# Editing a minibinder against a MarR family regulator

A surface that mixes positive charge with nonpolar patches poses a chemical problem: a binder must cover the greasy parts without burying charges that lack a partner. The site considered here, on a DNA-binding MarR family transcriptional regulator from Barrientosiimonas, was of this kind, with arginines and histidines set among methionines and leucines, mostly on helices.

Target sequence: MPAPLPSDQELMSRLRRVMHALRHHSMAALEPYDLTPHQARAFLTISRACDDGAPMRLKDLADVLRIAPRSATEVTDALESGDLVRREPSPTDRRAMVLRVTDKGAKVAREVRAAQADQPLLATLSETDRRRLGEILGRLSTRAEATEKP

Starting minibinder, 73 residues: SYKRKLIDEYLYFSSDEFDSYSGVNDVSYEELEGFVDRFEDEVDNADSLSYDEYYDEFADHFDELYDDWEENR

Folding the sequences together gives this model.
Amino acid sequence: MPAPLPSDQELMSRLRRVMHALRHHSMAALEPYDLTPHQARAFLTISRACDDGAPMRLKDLADVLRIAPRSATEVTDALESGDLVRREPSPTDRRAMVLRVTDKGAKVAREVRAAQADQPLLATLSETDRRRLGEILGRLSTRAEATEKP
Amino acid sequence: SYKRKLIDEYLYFSSDEFDSYSGVNDVSYEELEGFVDRFEDEVDNADSLSYDEYYDEFADHFDELYDDWEENR
Repeated sequence: MPAPLPSDQELMSRLRRVMHALRHHSMAALEPYDLTPHQARAFLTISRACDDGAPMRLKDLADVLRIAPRSATEVTDALESGDLVRREPSPTDRRAMVLRVTDKGAKVAREVRAAQADQPLLATLSETDRRRLGEILGRLSTRAEATEKP
Repeated sequence: SYKRKLIDEYLYFSSDEFDSYSGVNDVSYEELEGFVDRFEDEVDNADSLSYDEYYDEFADHFDELYDDWEENR
């Protein structure tokens, strides 16, 4: 005897619960490093720029994050206080600061990225269920995007 | 307040770092503050929602807020 089909409301409730769990895990994964979401966004942005060989000035960080210059200074101060980031004078403009990740910061960035990529809830899926879920979500996402466009 | 928490978490969870398309990367922090203000004005029961409900309601309105913003800039 086949299982009854869930209603639309039941499906929506399940999706919300799954998304809440994924979001809460992502937020909780920052706690061991004493990072707020705002600090983590700034930190990972700085880290990526360093990895790409193009470390940013404070102005560049403010532009990329789309925040006020004072806010960029404040978040950078917090990251430097935690020994994750260090300001260094630019070799080409001594008035400008270039943001680098410390050795501690490099380790923390790798660990945070790994923790964000590791979703224990999704890891419970079999290969078959993961493939099926990915296909279903892909179709729904494509349909949703098409509906939003004029 | 929930406003700052919402913006910081939405930017972190929905940014291009996690490959989610939402348009949020086009919008400044100050503009997102305005999005939240408009969302709160449009939702009658915003002050009675749990944080998770508040987050979900904002996320559901984001595309409309973005489209309105894009048309008026």

All structures and outcomes described here were computed predictions, untested by experiment.

In the starting model, the binder's first helix lay against target residues including M27, P37 and R41. The following loop and the start of the second helix reached target R48, R66 and I67, while the third helix faced target H20 and R23.

## F13I

Once F13I was introduced, the design became a far weaker predicted binder. On the binder's first helix, F13 had rested against target M19, L22, R23 and S26, but with isoleucine no reliable bound arrangement emerged. A shorter side chain that branches near the backbone may have been unable to span that patch.

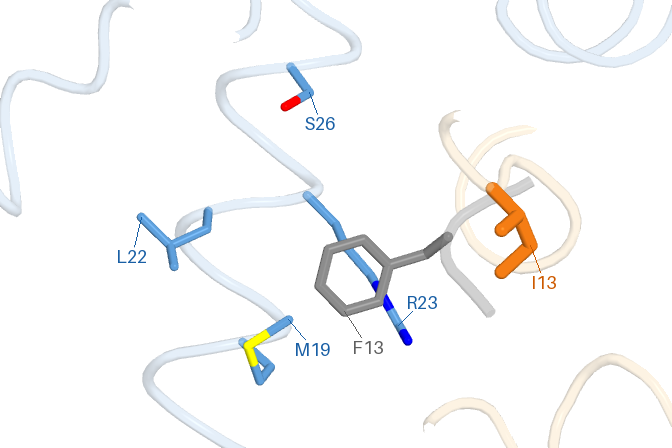
F13I beside target M19, L22, R23 and S26, with the old side chain gray, the new one orange and target residues blue. Each close-up shows one of several predicted models, with close polar atoms joined by dashes; the text counts only contacts that most of the models share.

## Y12P

The Y12P variant was predicted to bind far worse than the starting design. Binder Y12 had nestled among target M27, L30, P37, A40, R41 and Q116, hydrogen bonding to the last. The variant could not be placed with confidence, plausibly because proline both removed the ring and disrupted the first helix.

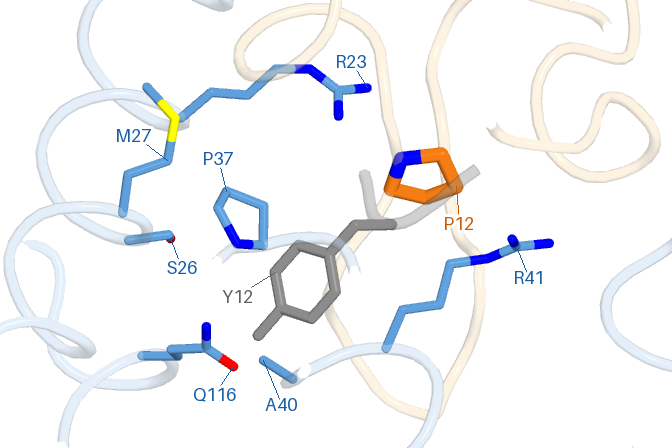
Y12P with nearby target residues, including M27, P37, R41 and Q116.

## Y55R

Against the starting design, Y55R was far weaker in predicted binding. Binder Y55, on the third helix, had leaned on target R23, and the variant had no dependable pose. An aromatic ring can lie comfortably against arginine, whereas a second positive charge may have repelled it.

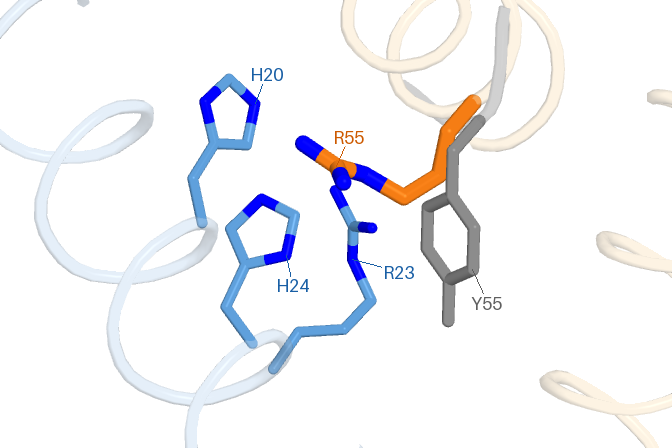
Y55R laid onto the earlier design's pose, near target H20, R23 and H24.

## E17V

With E17V in place, the design became a tighter predicted binder. In the binder's loop, E17 had formed salt bridges with target R48 and R113, while valine instead touched target S26 and Q116. Nearby, binder F13 gained target M27, binder F18 moved from target Q116 to M19, and binder S28 left target R66.

Exposed salt bridges often contribute little because water competes for both charges, so nonpolar packing and a resettled loop may have been worth more. E17V was carried forward.

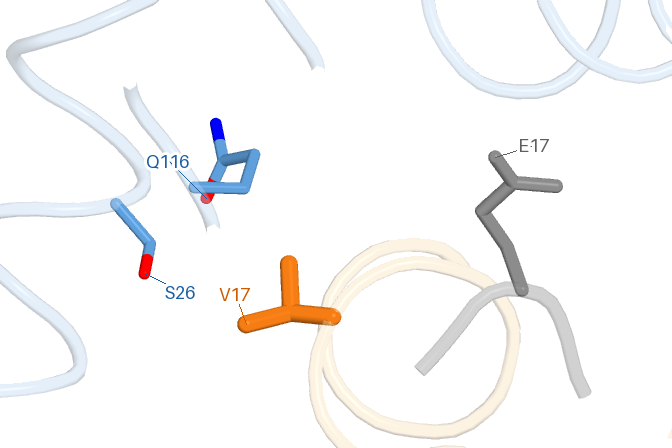
E17V near target S26 and Q116, with the old binder laid onto the new pose.

## D16F

The D16F variant was predicted to bind about as well as the best design so far. Binder loop residue D16 had touched target L44 and paired with R48. Phenylalanine kept L44 and traded the salt bridge for contact with target R41. Gain and loss apparently cancelled, and the edit was not kept.

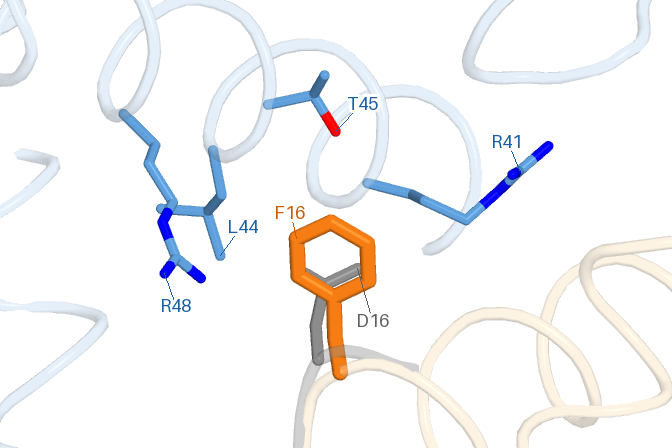
D16F beside target R41, L44, T45 and R48.

## E9F

Compared with the best design so far, E9F gave far weaker computed binding. Binder E9 had lain against target M27 and P37, and its replacement left the binder's placement uncertain. Nonpolar neighbors do not guarantee room for a ring, and this first-helix position may have needed a slimmer or charged side chain.

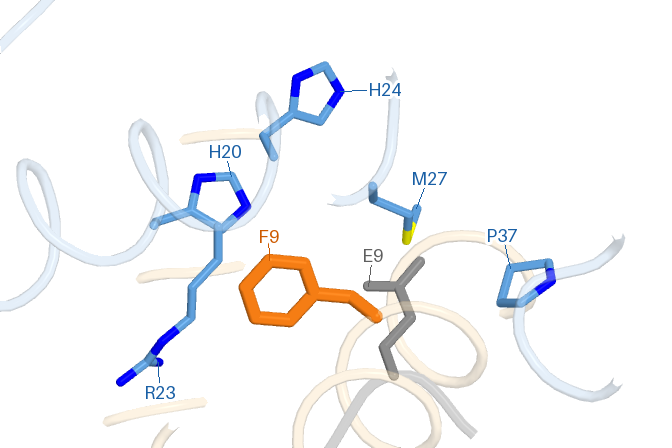
E9F with target H20, R23, H24, M27 and P37.

## D26E

Once D26E was introduced, predicted binding became neither tighter nor weaker. This binder loop position only grazed target R66 with either residue. Lengthening the side chain while keeping its charge seemed to offer nothing, and the edit was dropped.

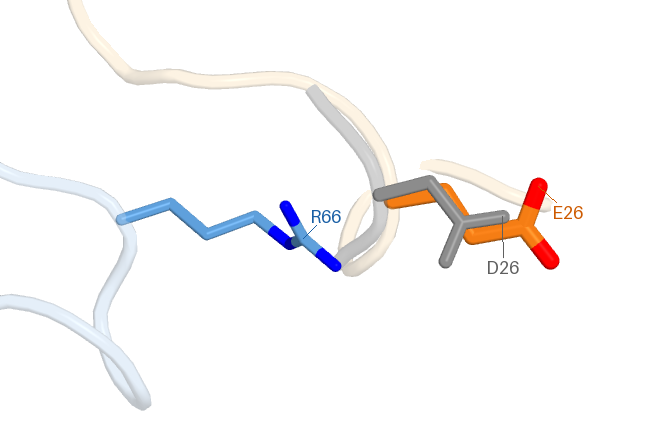
D26E near target R66.

## D26N

The D26N variant was predicted to bind better than the best design so far. Asparagine, like aspartate, merely brushed target R66, but contacts shifted elsewhere. Binder V17 exchanged target S26 for L44, binder F18 exchanged target M19 for S26 and Q116, and binder F13 lost target M19.

The edited residue's own contacts did not explain the gain, though removing its charge may have altered how the loop settled. D26N joined E17V in the best design so far.

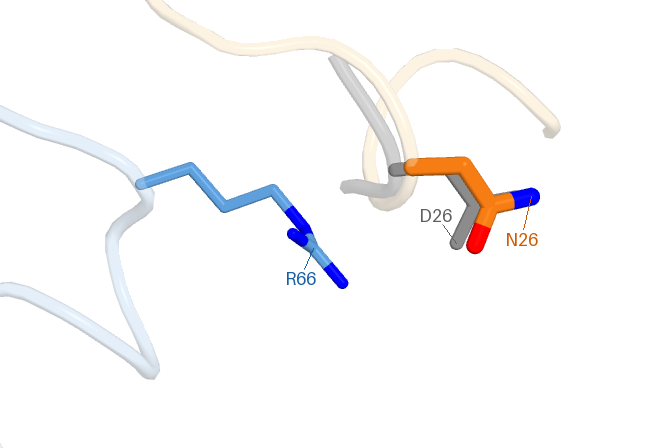
D26N near target R66.

## E9F in the design with E17V and D26N

Set against this updated design, E9F was again far weaker in predicted binding. Binder E9 had still touched target M27 and P37, and phenylalanine again yielded no trustworthy complex. The loop edit had evidently not made this position more tolerant of a ring.

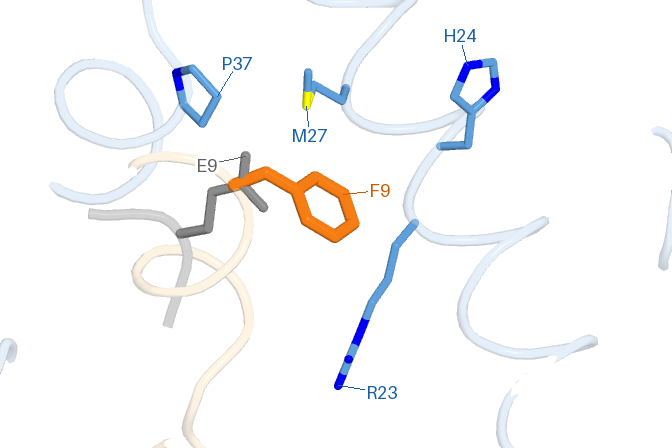
E9F with target R23, H24, M27 and P37.

## D56E

With D56E, the design became a much weaker predicted binder. On the binder's third helix, D56 had contacted target R16, hydrogen bonded to H20 and formed a salt bridge with R23. Glutamate kept only the salt bridge. Binder V17 and F18 also lost contacts, although binder F13 and D16 gained some. Since the charge was unchanged, the extra methylene probably carried the carboxylate out of position.

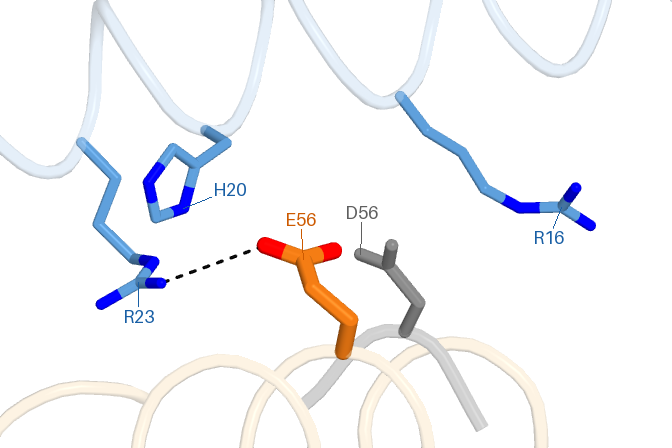
D56E among target R16, H20 and R23.

## Y12F

The Y12F variant was predicted to bind worse than the best design so far. Phenylalanine retained the tyrosine's packing partners but could not hydrogen bond to target Q116, and binder F18 lost touch with target S26. Because only a hydroxyl was removed, the comparison suggested that its hydrogen bond mattered.

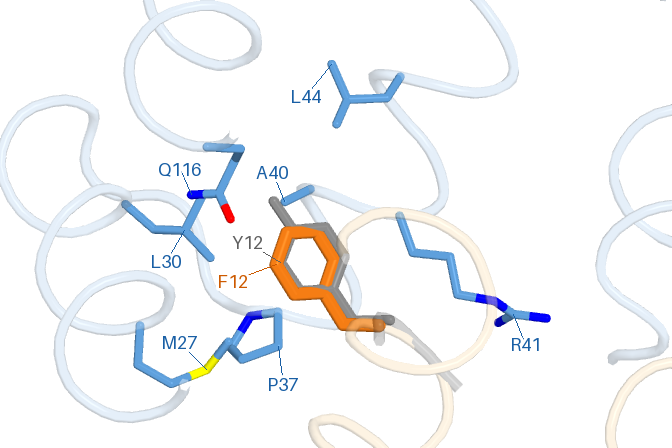
Y12F with surrounding target residues, including M27, L30, R41 and Q116.

## A46L

Relative to the best design so far, A46L had far weaker modelled binding. Neither residue at this binder loop position made steady contact with the target, though binder V17 lost target Q116. The contacts did not account for so large a drop; leucine may have disturbed the binder's own fold.

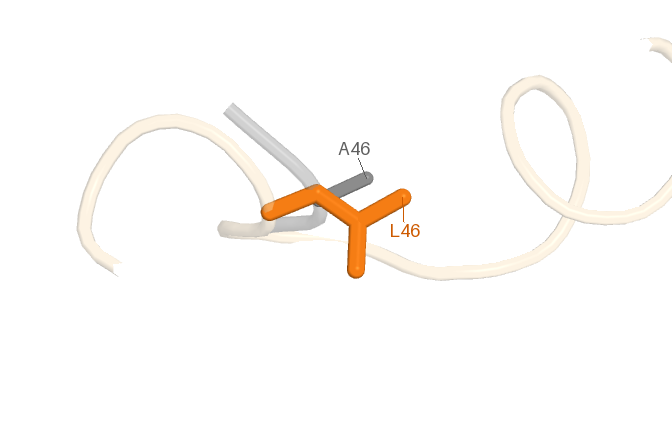
A46L, with no target residue close enough to be drawn.

## V27Y

Once V27Y was introduced, predicted binding became far weaker. Binder V27, in the loop before the second helix, had only skimmed target R66, and the variant found no convincing pose. So faint a contact explained little, but the bulky ring might have displaced binder N25 and Y29, which hydrogen bonded to that arginine.

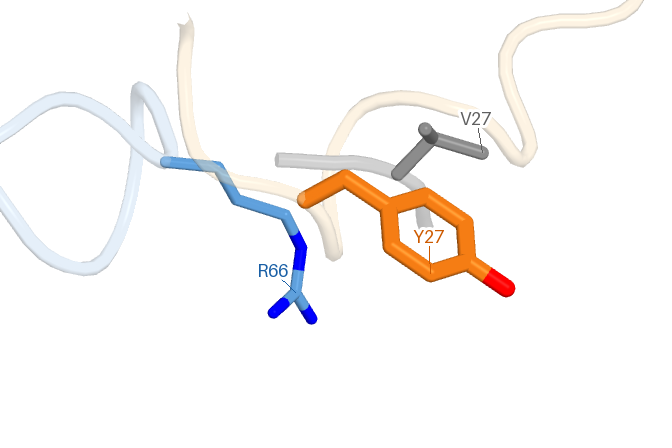
V27Y laid onto the earlier design's pose, near target R66.

## Y55Q

The Y55Q variant was predicted to bind far worse than the best design so far. Without the tyrosine that had covered target R23, the binder could not be positioned reliably. Neutral glutamine had now fared poorly alongside arginine, so loss of the ring was a likelier shared cause than charge repulsion.

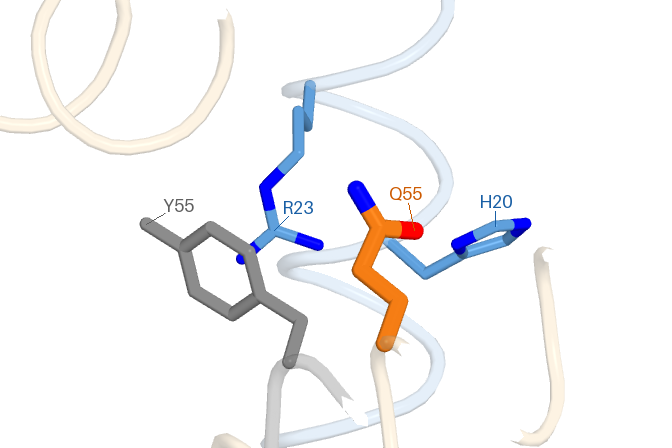
Y55Q beside target H20 and R23.

## F13M

F13M and the best design so far were about equivalent in predicted binding. Methionine reached the same target residues as phenylalanine, R23, S26 and M27, while binder D56 switched its salt bridge from target R23 to R16. A flexible nonpolar chain could apparently stand in for the ring where branched isoleucine had not. The edit was not kept.

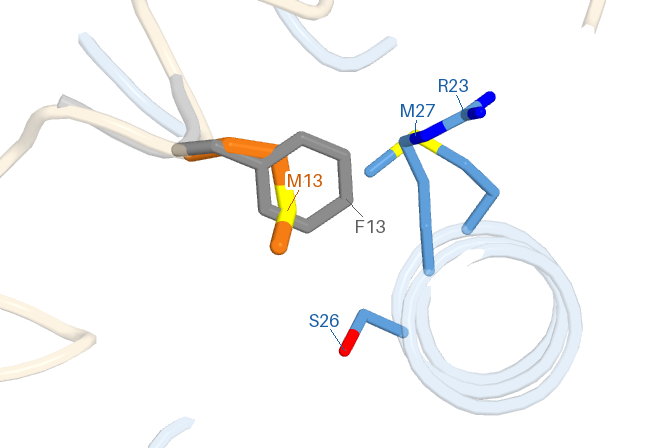
F13M beside target R23, S26 and M27.

## L11K

With L11K, the design became a far weaker predicted binder. On the binder's first helix, L11 had rested against target R41, and the lysine variant gave no well-defined complex. Leucine can pack along arginine's hydrocarbon stem, whereas lysine probably brought like charges together.

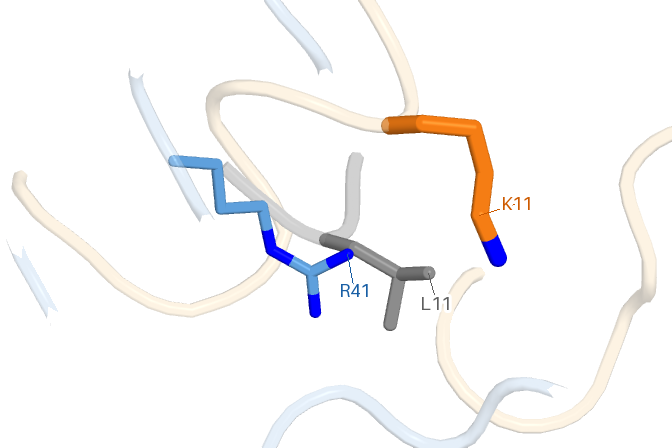
L11K beside target R41.

## F13Q

The F13Q variant was predicted to bind far worse than the best design so far. Glutamine kept contact with target R23 but lost S26 and M27. Binder E9 gained a salt bridge to target R23, and binder D56 shifted its own from there to target R16. Glutamine resembles methionine in size, so its polarity was the likely problem.

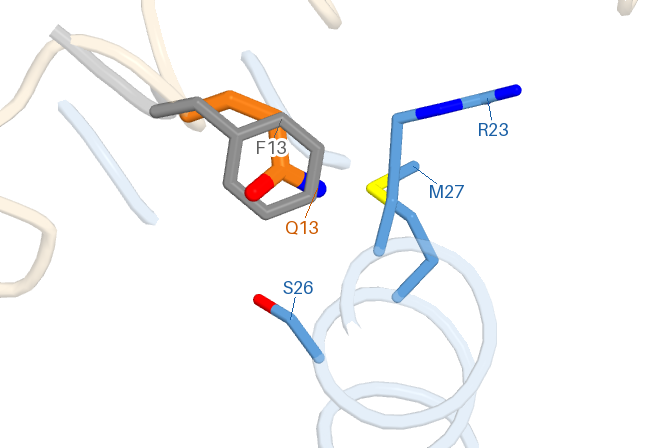
F13Q beside target R23, S26 and M27.

## The resulting design

The best design overall carried E17V and D26N, and was predicted to bind far better than the start, with a confidently modelled interface.

Final sequence: SYKRKLIDEYLYFSSDVFDSYSGVNNVSYEELEGFVDRFEDEVDNADSLSYDEYYDEFADHFDELYDDWEENR

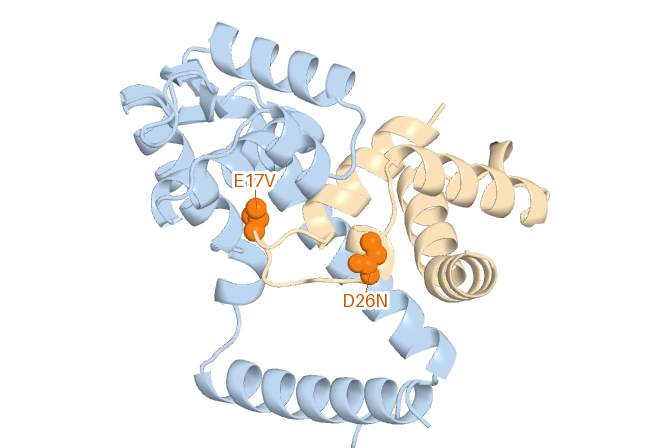
The whole final complex, with the target pale blue, the binder pale orange and the side chains changed by E17V and D26N as orange spheres.

## What this target wants from a binder

The predictions favored an interface carried by the binder's first and third helices. On the first, they favored tyrosine at 12, with both its ring and its hydrogen bond to target Q116, and a long nonpolar side chain at 13, either phenylalanine or methionine. Leucine at 11 suited target R41, and glutamate at 9 suited target M27 and P37. On the third, they favored tyrosine at 55 against target R23 and the short aspartate at 56 beside target H20.

The predicted gains lay in the loop after the binder's first helix, where valine at 17 and asparagine at 26 each replaced an acid. Despite the target's many arginines, negative charge was therefore not favored everywhere. Binder position 16 accepted either aspartate or phenylalanine.

The predictions argued against proline at binder position 12, isoleucine or glutamine at 13, positive charge at 11, loss of the ring at 55 and a longer acid at 56. They also disfavored the bulkier residues tried at 9, 27 and 46, even though the last two positions had little or no contact with the target.